Scientist: The target is an Imm33 domain-containing immunity protein from Ferrimonadaceae.

Target sequence: MTDSQVTQGHRAEWLIVSQQVLDGALPGFVYRERPMGVGDSGWRVFSGEESGEYLAVPAHTQLLGCSELLARLPELAPQLVGPVGRVWERLDGRWTRVSDQGESE

Starting nanobody, numbered sequentially: QVQLVESGGGLVRPGGSLRLSCAASGSVRMIVNAGWYRQAPGKQRELVARISLFLFTEYADSVKGRFTISRDNAKNAVYLQMNSLKPEDTAVYYCNAFIRGDRVEDYWGQGTQVTVSS

This is the structural model for those sequences.
Amino acid sequence: MTDSQVTQGHRAEWLIVSQQVLDGALPGFVYRERPMGVGDSGWRVFSGEESGEYLAVPAHTQLLGCSELLARLPELAPQLVGPVGRVWERLDGRWTRVSDQGESE
Amino acid sequence: QVQLVESGGGLVRPGGSLRLSCAASGSVRMIVNAGWYRQAPGKQRELVARISLFLFTEYADSVKGRFTISRDNAKNAVYLQMNSLKPEDTAVYYCNAFIRGDRVEDYWGQGTQVTVSS
Repeated sequence: MTDSQVTQGHRAEWLIVSQQVLDGALPGFVYRERPMGVGDSGWRVFSGEESGEYLAVPAHTQLLGCSELLARLPELAPQLVGPVGRVWERLDGRWTRVSDQGESE
Repeated sequence: QVQLVESGGGLVRPGGSLRLSCAASGSVRMIVNAGWYRQAPGKQRELVARISLFLFTEYADSVKGRFTISRDNAKNAVYLQMNSLKPEDTAVYYCNAFIRGDRVEDYWGQGTQVTVSS
């Protein structure tokens, strides 16, 4: 890992990741929403198999450094790129950029 | 196919209350973000309230302290409790939701009229 990668500011930020992903499920639904507070990248990383009920339970998600998640799952680096409103979905093993979530948000 | 249906609108006197409901039906795997917008005659549609998957909320300044947005993920429903209603709250209220179903898409309801009048 080179020094140039250490200087990218977004790597010091945190994201929300589901416990299913941390437990080994492949990521399949990734989006960026408006940050909740200082240091929040706005990125949310899910398997895509979670229900909304599951994700609303605080114990079923974790705050994790963007750099720490990328160290565990380096293949996600291309998906953690884009503005607020960006949406990615894995379909048939391939990442697809879905339409960006609403501009007024 | 996903459909959003609003209900709970009507005529109410100033100071009264209404509860709007928005139910998502069809192939709904997850409501990601949802909100209520309103449009009065001759005005632009404006945000009233939003709620995230993690239950963070945002309100227009004009409704803070009077309106409360909530969601019930088991029922795929979003609600707007409107208290201390004023004539300036008169508008068509639209439910909006970013929904993961067969596809991830943004949906709008057809609107429900709220009229606050003496």

All structures and binding effects here are computed predictions, untested by experiment.

The first step is R100K in the binder's CDR3. The arginine lies against target F29 and G48, hydrogen-bonds to G48's backbone and forms a salt bridge with E89. Does the variant hold the target more tightly?

Colleague: Seemingly yes, and it becomes the running best. Lysine keeps the salt bridge and G48 contact, though not the hydrogen bond. Binder M30 now reaches target F29 and F46, while binder R29 trades its bond to G48 for one to G52. The slimmer side chain may let CDR1 settle differently.

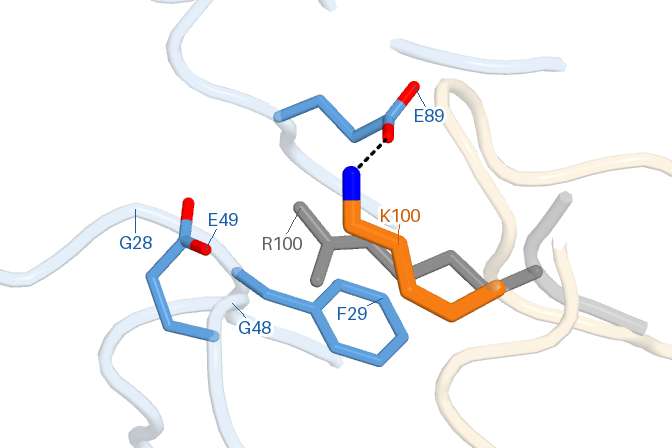
R100K near target F29, G48 and E89, with the old side chain gray, the new one orange and target residues blue. Here and below, any dashes link polar atoms that lie close in one sampled model; the text counts only contacts that most of the models share.

Scientist: Next is R29Y+F54H. R29, in CDR1, pairs with target E49; F54, in CDR2, nestles among target I16, M36, R44, F46 and T61. Does binding survive intact?

Colleague: No, it is predicted to weaken. Tyrosine touches E49 without a salt bridge, and histidine keeps only I16. A smaller, more polar ring probably suits this largely hydrophobic pocket less, though either mutation could contribute.

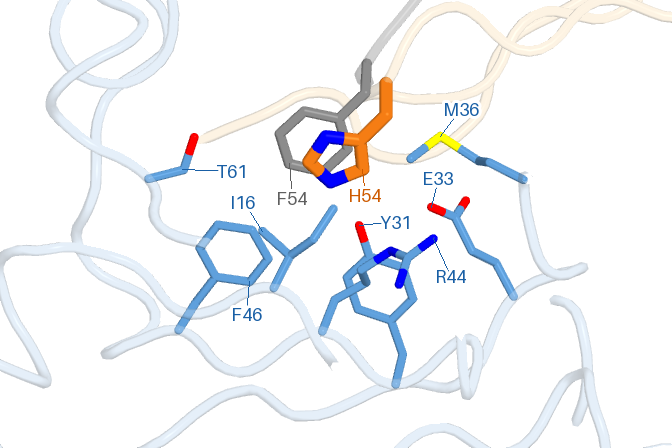
F54H with target I16, M36, R44 and F46.

Scientist: Is the interaction likely to be reinforced by F54I+F98L? F54 fills that pocket, and F98, in CDR3, rests on target V87 and Q101.

Colleague: No, likely badly undermined. Isoleucine retains just I16 and M36, and leucine hardly reaches V87. Both are hydrophobic, so the lost size and flatness of the rings may matter.

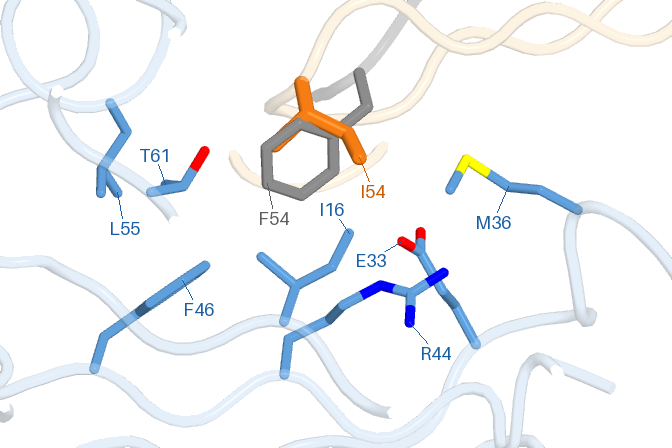
F54I with target I16, M36 and F46.

Scientist: Take R29K alone, replacing the arginine paired with target E49. Is it a better binder than the running best?

Colleague: They are predicted to be on par, so arginine stays. Lysine preserves the salt bridge and the backbone bond to target G52, making this a conservative swap.

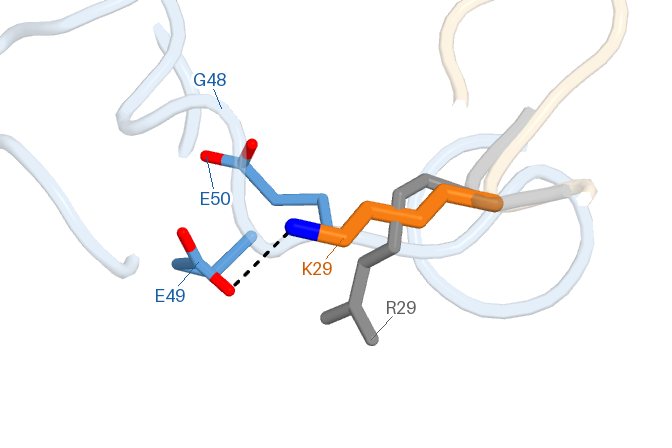
R29K beside target G48, E49 and E50.

Scientist: F54V+V104I alters the pocket residue and CDR3's V104, which touches target F29 and E89 and bonds to E89 through its backbone. Is the grip tighter?

Colleague: Seemingly not; it loosens. Valine reaches only I16, isoleucine loses the backbone bond, and the binder shifts position. An underfilled pocket is one plausible cause.

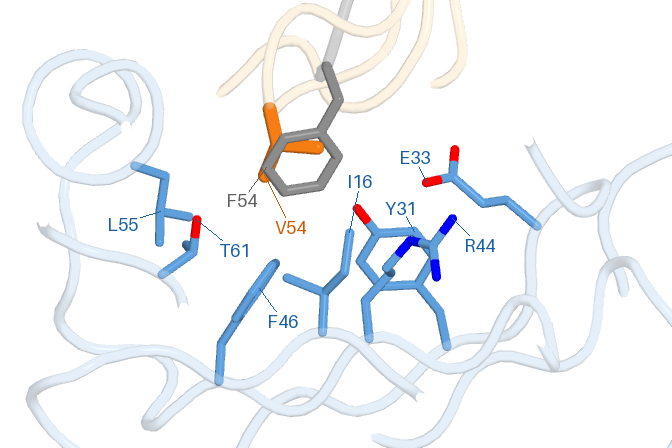
F54V with target I16, R44 and F46.

Scientist: Does binding survive F56Y+R103Y? Binder F56 leans on target M36, and binder R103 on target L91.

Colleague: Yes, intact in the prediction, but no better, so neither is kept. Y56 adds target R34, while Y103 leaves L91 and only grazes E89. These positions may be tolerant, or the effects may cancel.

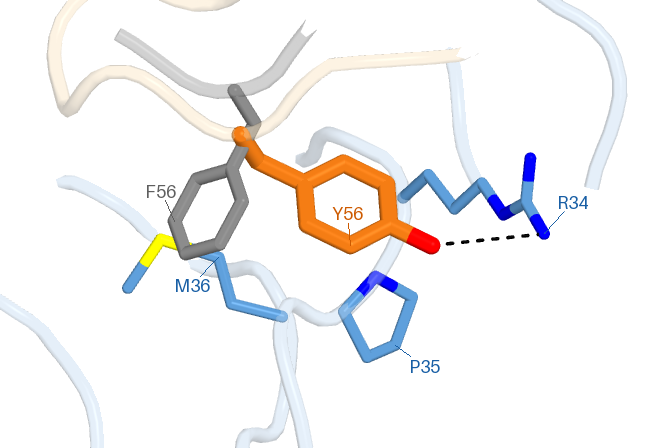
F56Y beside target R34, P35 and M36.

Scientist: Would V104A+D106N reinforce the interaction? Both are in CDR3, where V104 meets target F29 and E89, and D106 just brushes target Q101.

Colleague: Yes, likely reinforced, and this becomes the running best. Alanine keeps F29 and the backbone bond to E89, while asparagine settles against Q101. Removing a negative charge near an acidic target may help, but neither mutation can be credited separately.

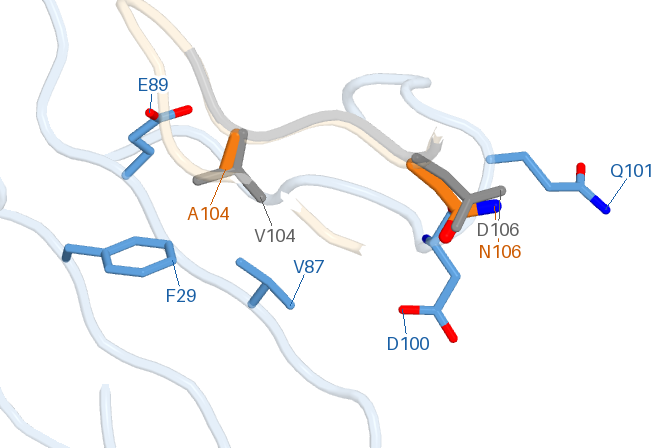
V104A+D106N with target F29, E89, D100 and Q101.

Scientist: R29F replaces the arginine paired with target E49 with an uncharged ring. Does it beat the running best?

Colleague: They come out level in the prediction, and arginine stays. Phenylalanine lies against E49 and keeps the backbone bond to G52. That suggests the salt bridge is dispensable here.

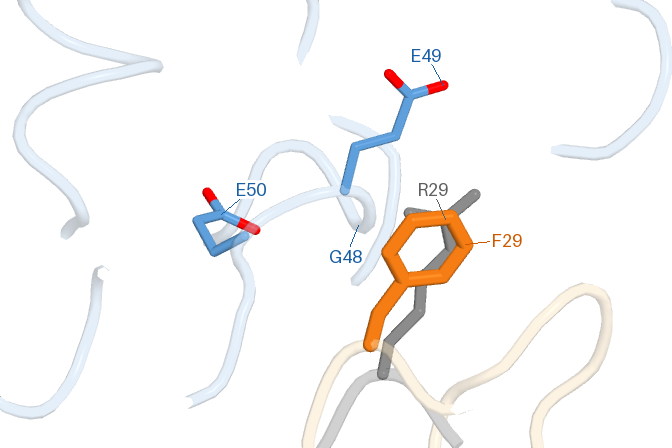
R29F beside target G48, E49 and E50.

Scientist: In R29N+K100N, the outgoing residues form salt bridges with target E49 and E89, respectively. Does the variant hold more tightly?

Colleague: Seemingly not; its hold slackens. Both asparagines hydrogen-bond to target G48's backbone, but the salt bridges disappear. Since R29F is tolerated, losing the charge at 100 is the likelier cause.

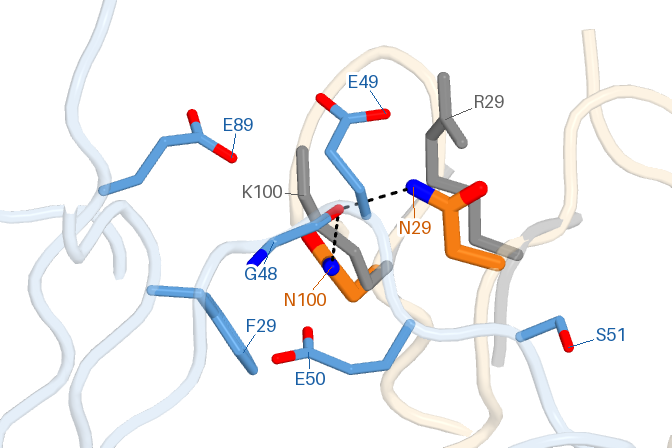
R29N+K100N with target F29, G48, E49 and E89.

Scientist: Does binding survive R29Y+A104T? R29 engages target E49 and G52, while A104 touches target F29 and bonds to E89 through its backbone.

Colleague: No, predicted binding falls sharply. Tyrosine only skims the target loop, losing the G52 bond. Threonine hydrogen-bonds to E89 but gives up the backbone bond and F29. Losing both backbone links may be costly, though the blame cannot be divided.

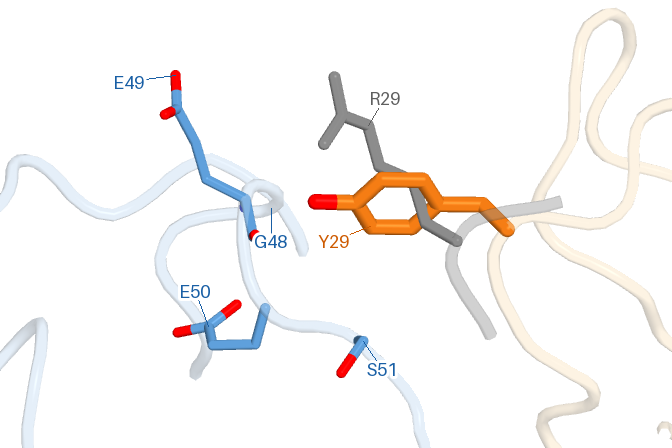
R29Y with target G48, E49, E50 and S51.

Scientist: Is V32F+F54R likely to strengthen the interaction? V32, in CDR1, sits on target F29 and Y31, and F54 contacts target I16, M36, F46 and T61.

Colleague: No, likely much weakened. F32 adds F46, and R54 hydrogen-bonds to T61 but abandons M36 and F46. The binder shifts, bringing its R50 near the like-charged target R34. Crowding at 32 or charge in the pocket could be responsible.

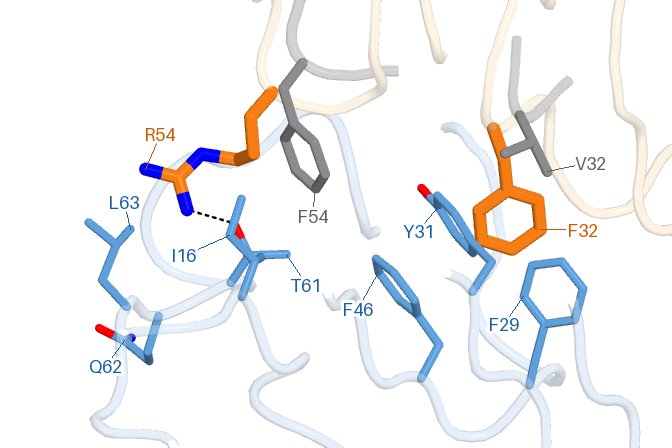
V32F+F54R with target I16, F29, Y31, F46 and T61.

Scientist: What about F54W alone, in that same pocket over target F46? Is it the better binder?

Colleague: The prediction puts them on par, so phenylalanine stays. Tryptophan keeps the pocket contacts, touches target R44 and hydrogen-bonds to target E33. A large aromatic ring apparently suffices, and the extra bond brings no clear gain.

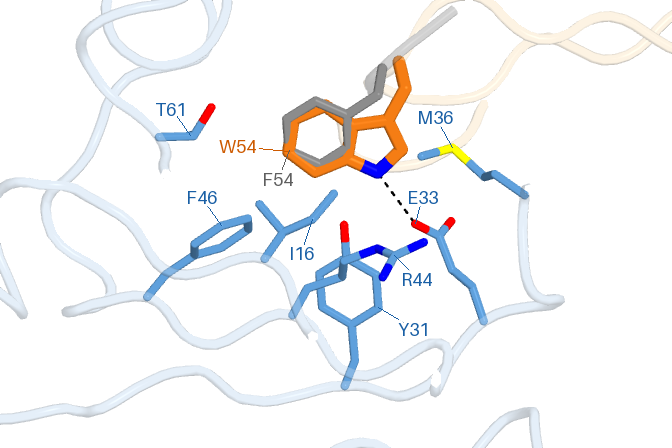
F54W with target I16, E33, M36, R44 and F46.

Scientist: Now K100L+D102G. K100 touches target F29 and G48 and pairs with E89; binder D102 is only loosely near target E89 and L91. Is the grip tighter?

Colleague: Seemingly not; it is far looser. Leucine keeps F29 and G48 but cannot form the salt bridge, and glycine contributes little contact. This again suggests charge matters at 100, although glycine might also make CDR3 too flexible.

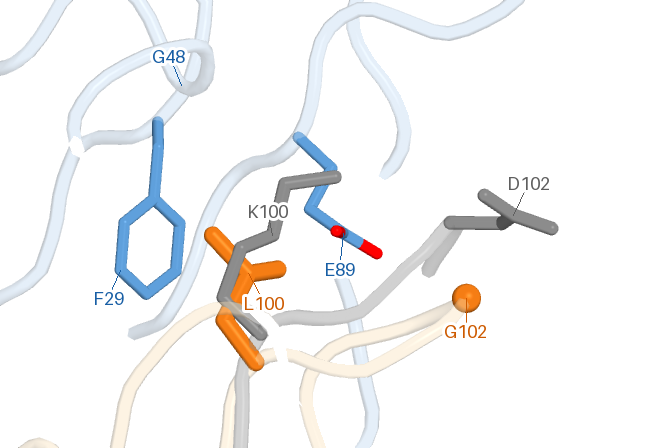
K100L+D102G with target F29, G48 and E89.

Scientist: Does binding survive F54I+F98Q? F54 occupies the pocket, and F98 now rests on target V87 and V98.

Colleague: No, it is expected to weaken greatly. Isoleucine touches only I16 and F46. Glutamine leaves the valines for target Q101 and the backbone of S99. The binder shifts, and its R29 loses E49 and G52. Polar contacts seem a poor substitute for the two rings.

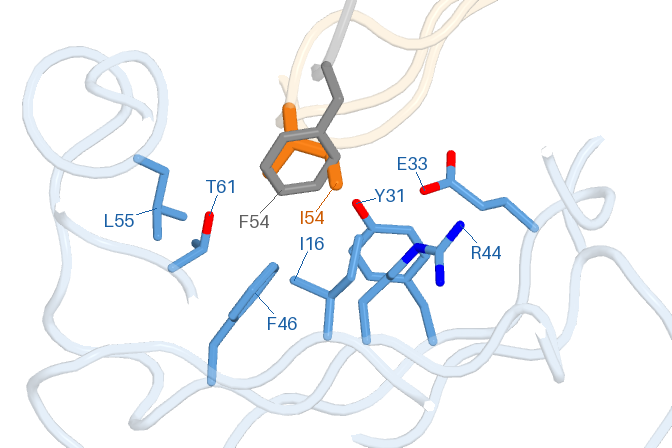
F54I with target I16, R44, F46 and L55.

Scientist: F54L+K100R changes the pocket residue and the lysine paired with target E89. Would that reinforce the interaction?

Colleague: No, likely severely undermined. Leucine touches just target I16 and L55, and binder R29 loses E49 and G52. Arginine keeps the E89 salt bridge, so leucine is the stronger suspect, though this also reverses the favorable R100K.

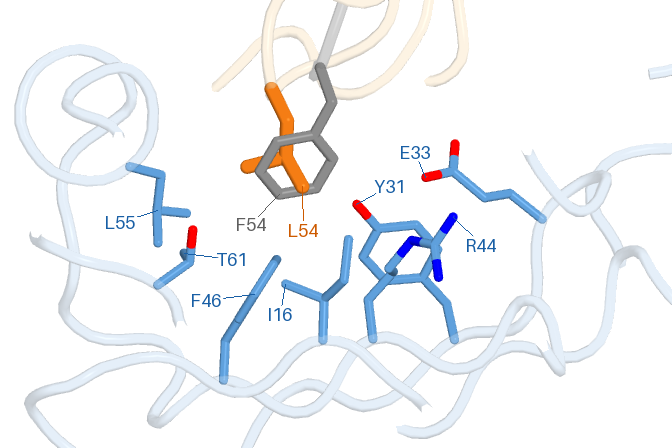
F54L with target I16, F46, L55 and T61.

Scientist: In M30F+F56L, CDR1's M30 lies against target F29, F46, E50 and L55, and CDR2's F56 against target M36. Is this a better binder than the running best?

Colleague: Yes, it is predicted to be, and both mutations are kept. F30 has the same neighbors as methionine, and L56 touches target R34 as well as M36. A rigid ring may fit the aromatic patch more snugly, but the two effects are not separated.

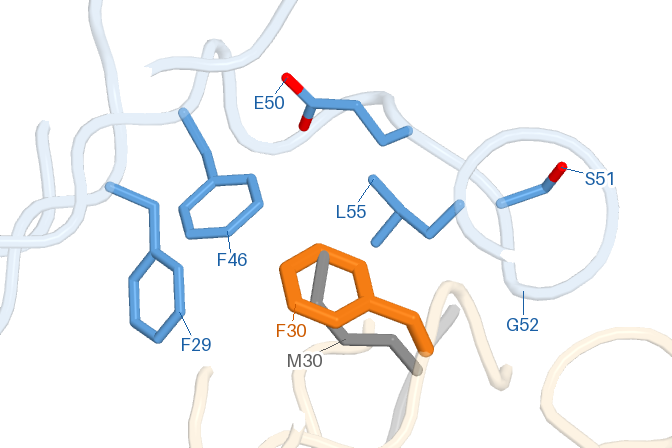
M30F with target F29, F46, E50 and L55.

Scientist: Which design is best overall?

Colleague: That one, carrying M30F+F56L+R100K+V104A+D106N. It is predicted to bind far better than the start, with a confidently modeled interface.

Final sequence: QVQLVESGGGLVRPGGSLRLSCAASGSVRFIVNAGWYRQAPGKQRELVARISLFLLTEYADSVKGRFTISRDNAKNAVYLQMNSLKPEDTAVYYCNAFIKGDRAENYWGQGTQVTVSS

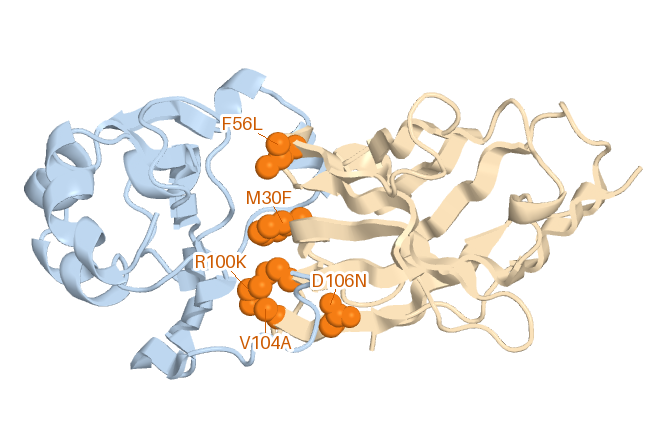
The final complex, with the target pale blue, the binder pale orange and side chains that differ from the start as orange spheres.

Scientist: So what does this target want from a binder?

Colleague: The predictions favor a hydrophobic center with charged partners around it. Binder position 54 suits phenylalanine or tryptophan, filling the pocket of target I16, M36, R44, F46 and T61. Binder F30, V32 and L53 cover the patch around target F29, Y31 and F46, while F98 rests on V87.

Position 100 favors a positive charge facing target E89, preferably lysine. The best design also has a small residue at 104, bonded through its backbone to E89, a neutral one at 106, and E58 paired with target R34. Position 56 accepts leucine or an aromatic ring. Position 29 accepts arginine, lysine or phenylalanine, each keeping the backbone bond to target G52.

The predictions argue against aliphatic, small polar or charged residues at 54, removing the ring at 98, and neutralizing 100, although all those warnings come from paired mutations.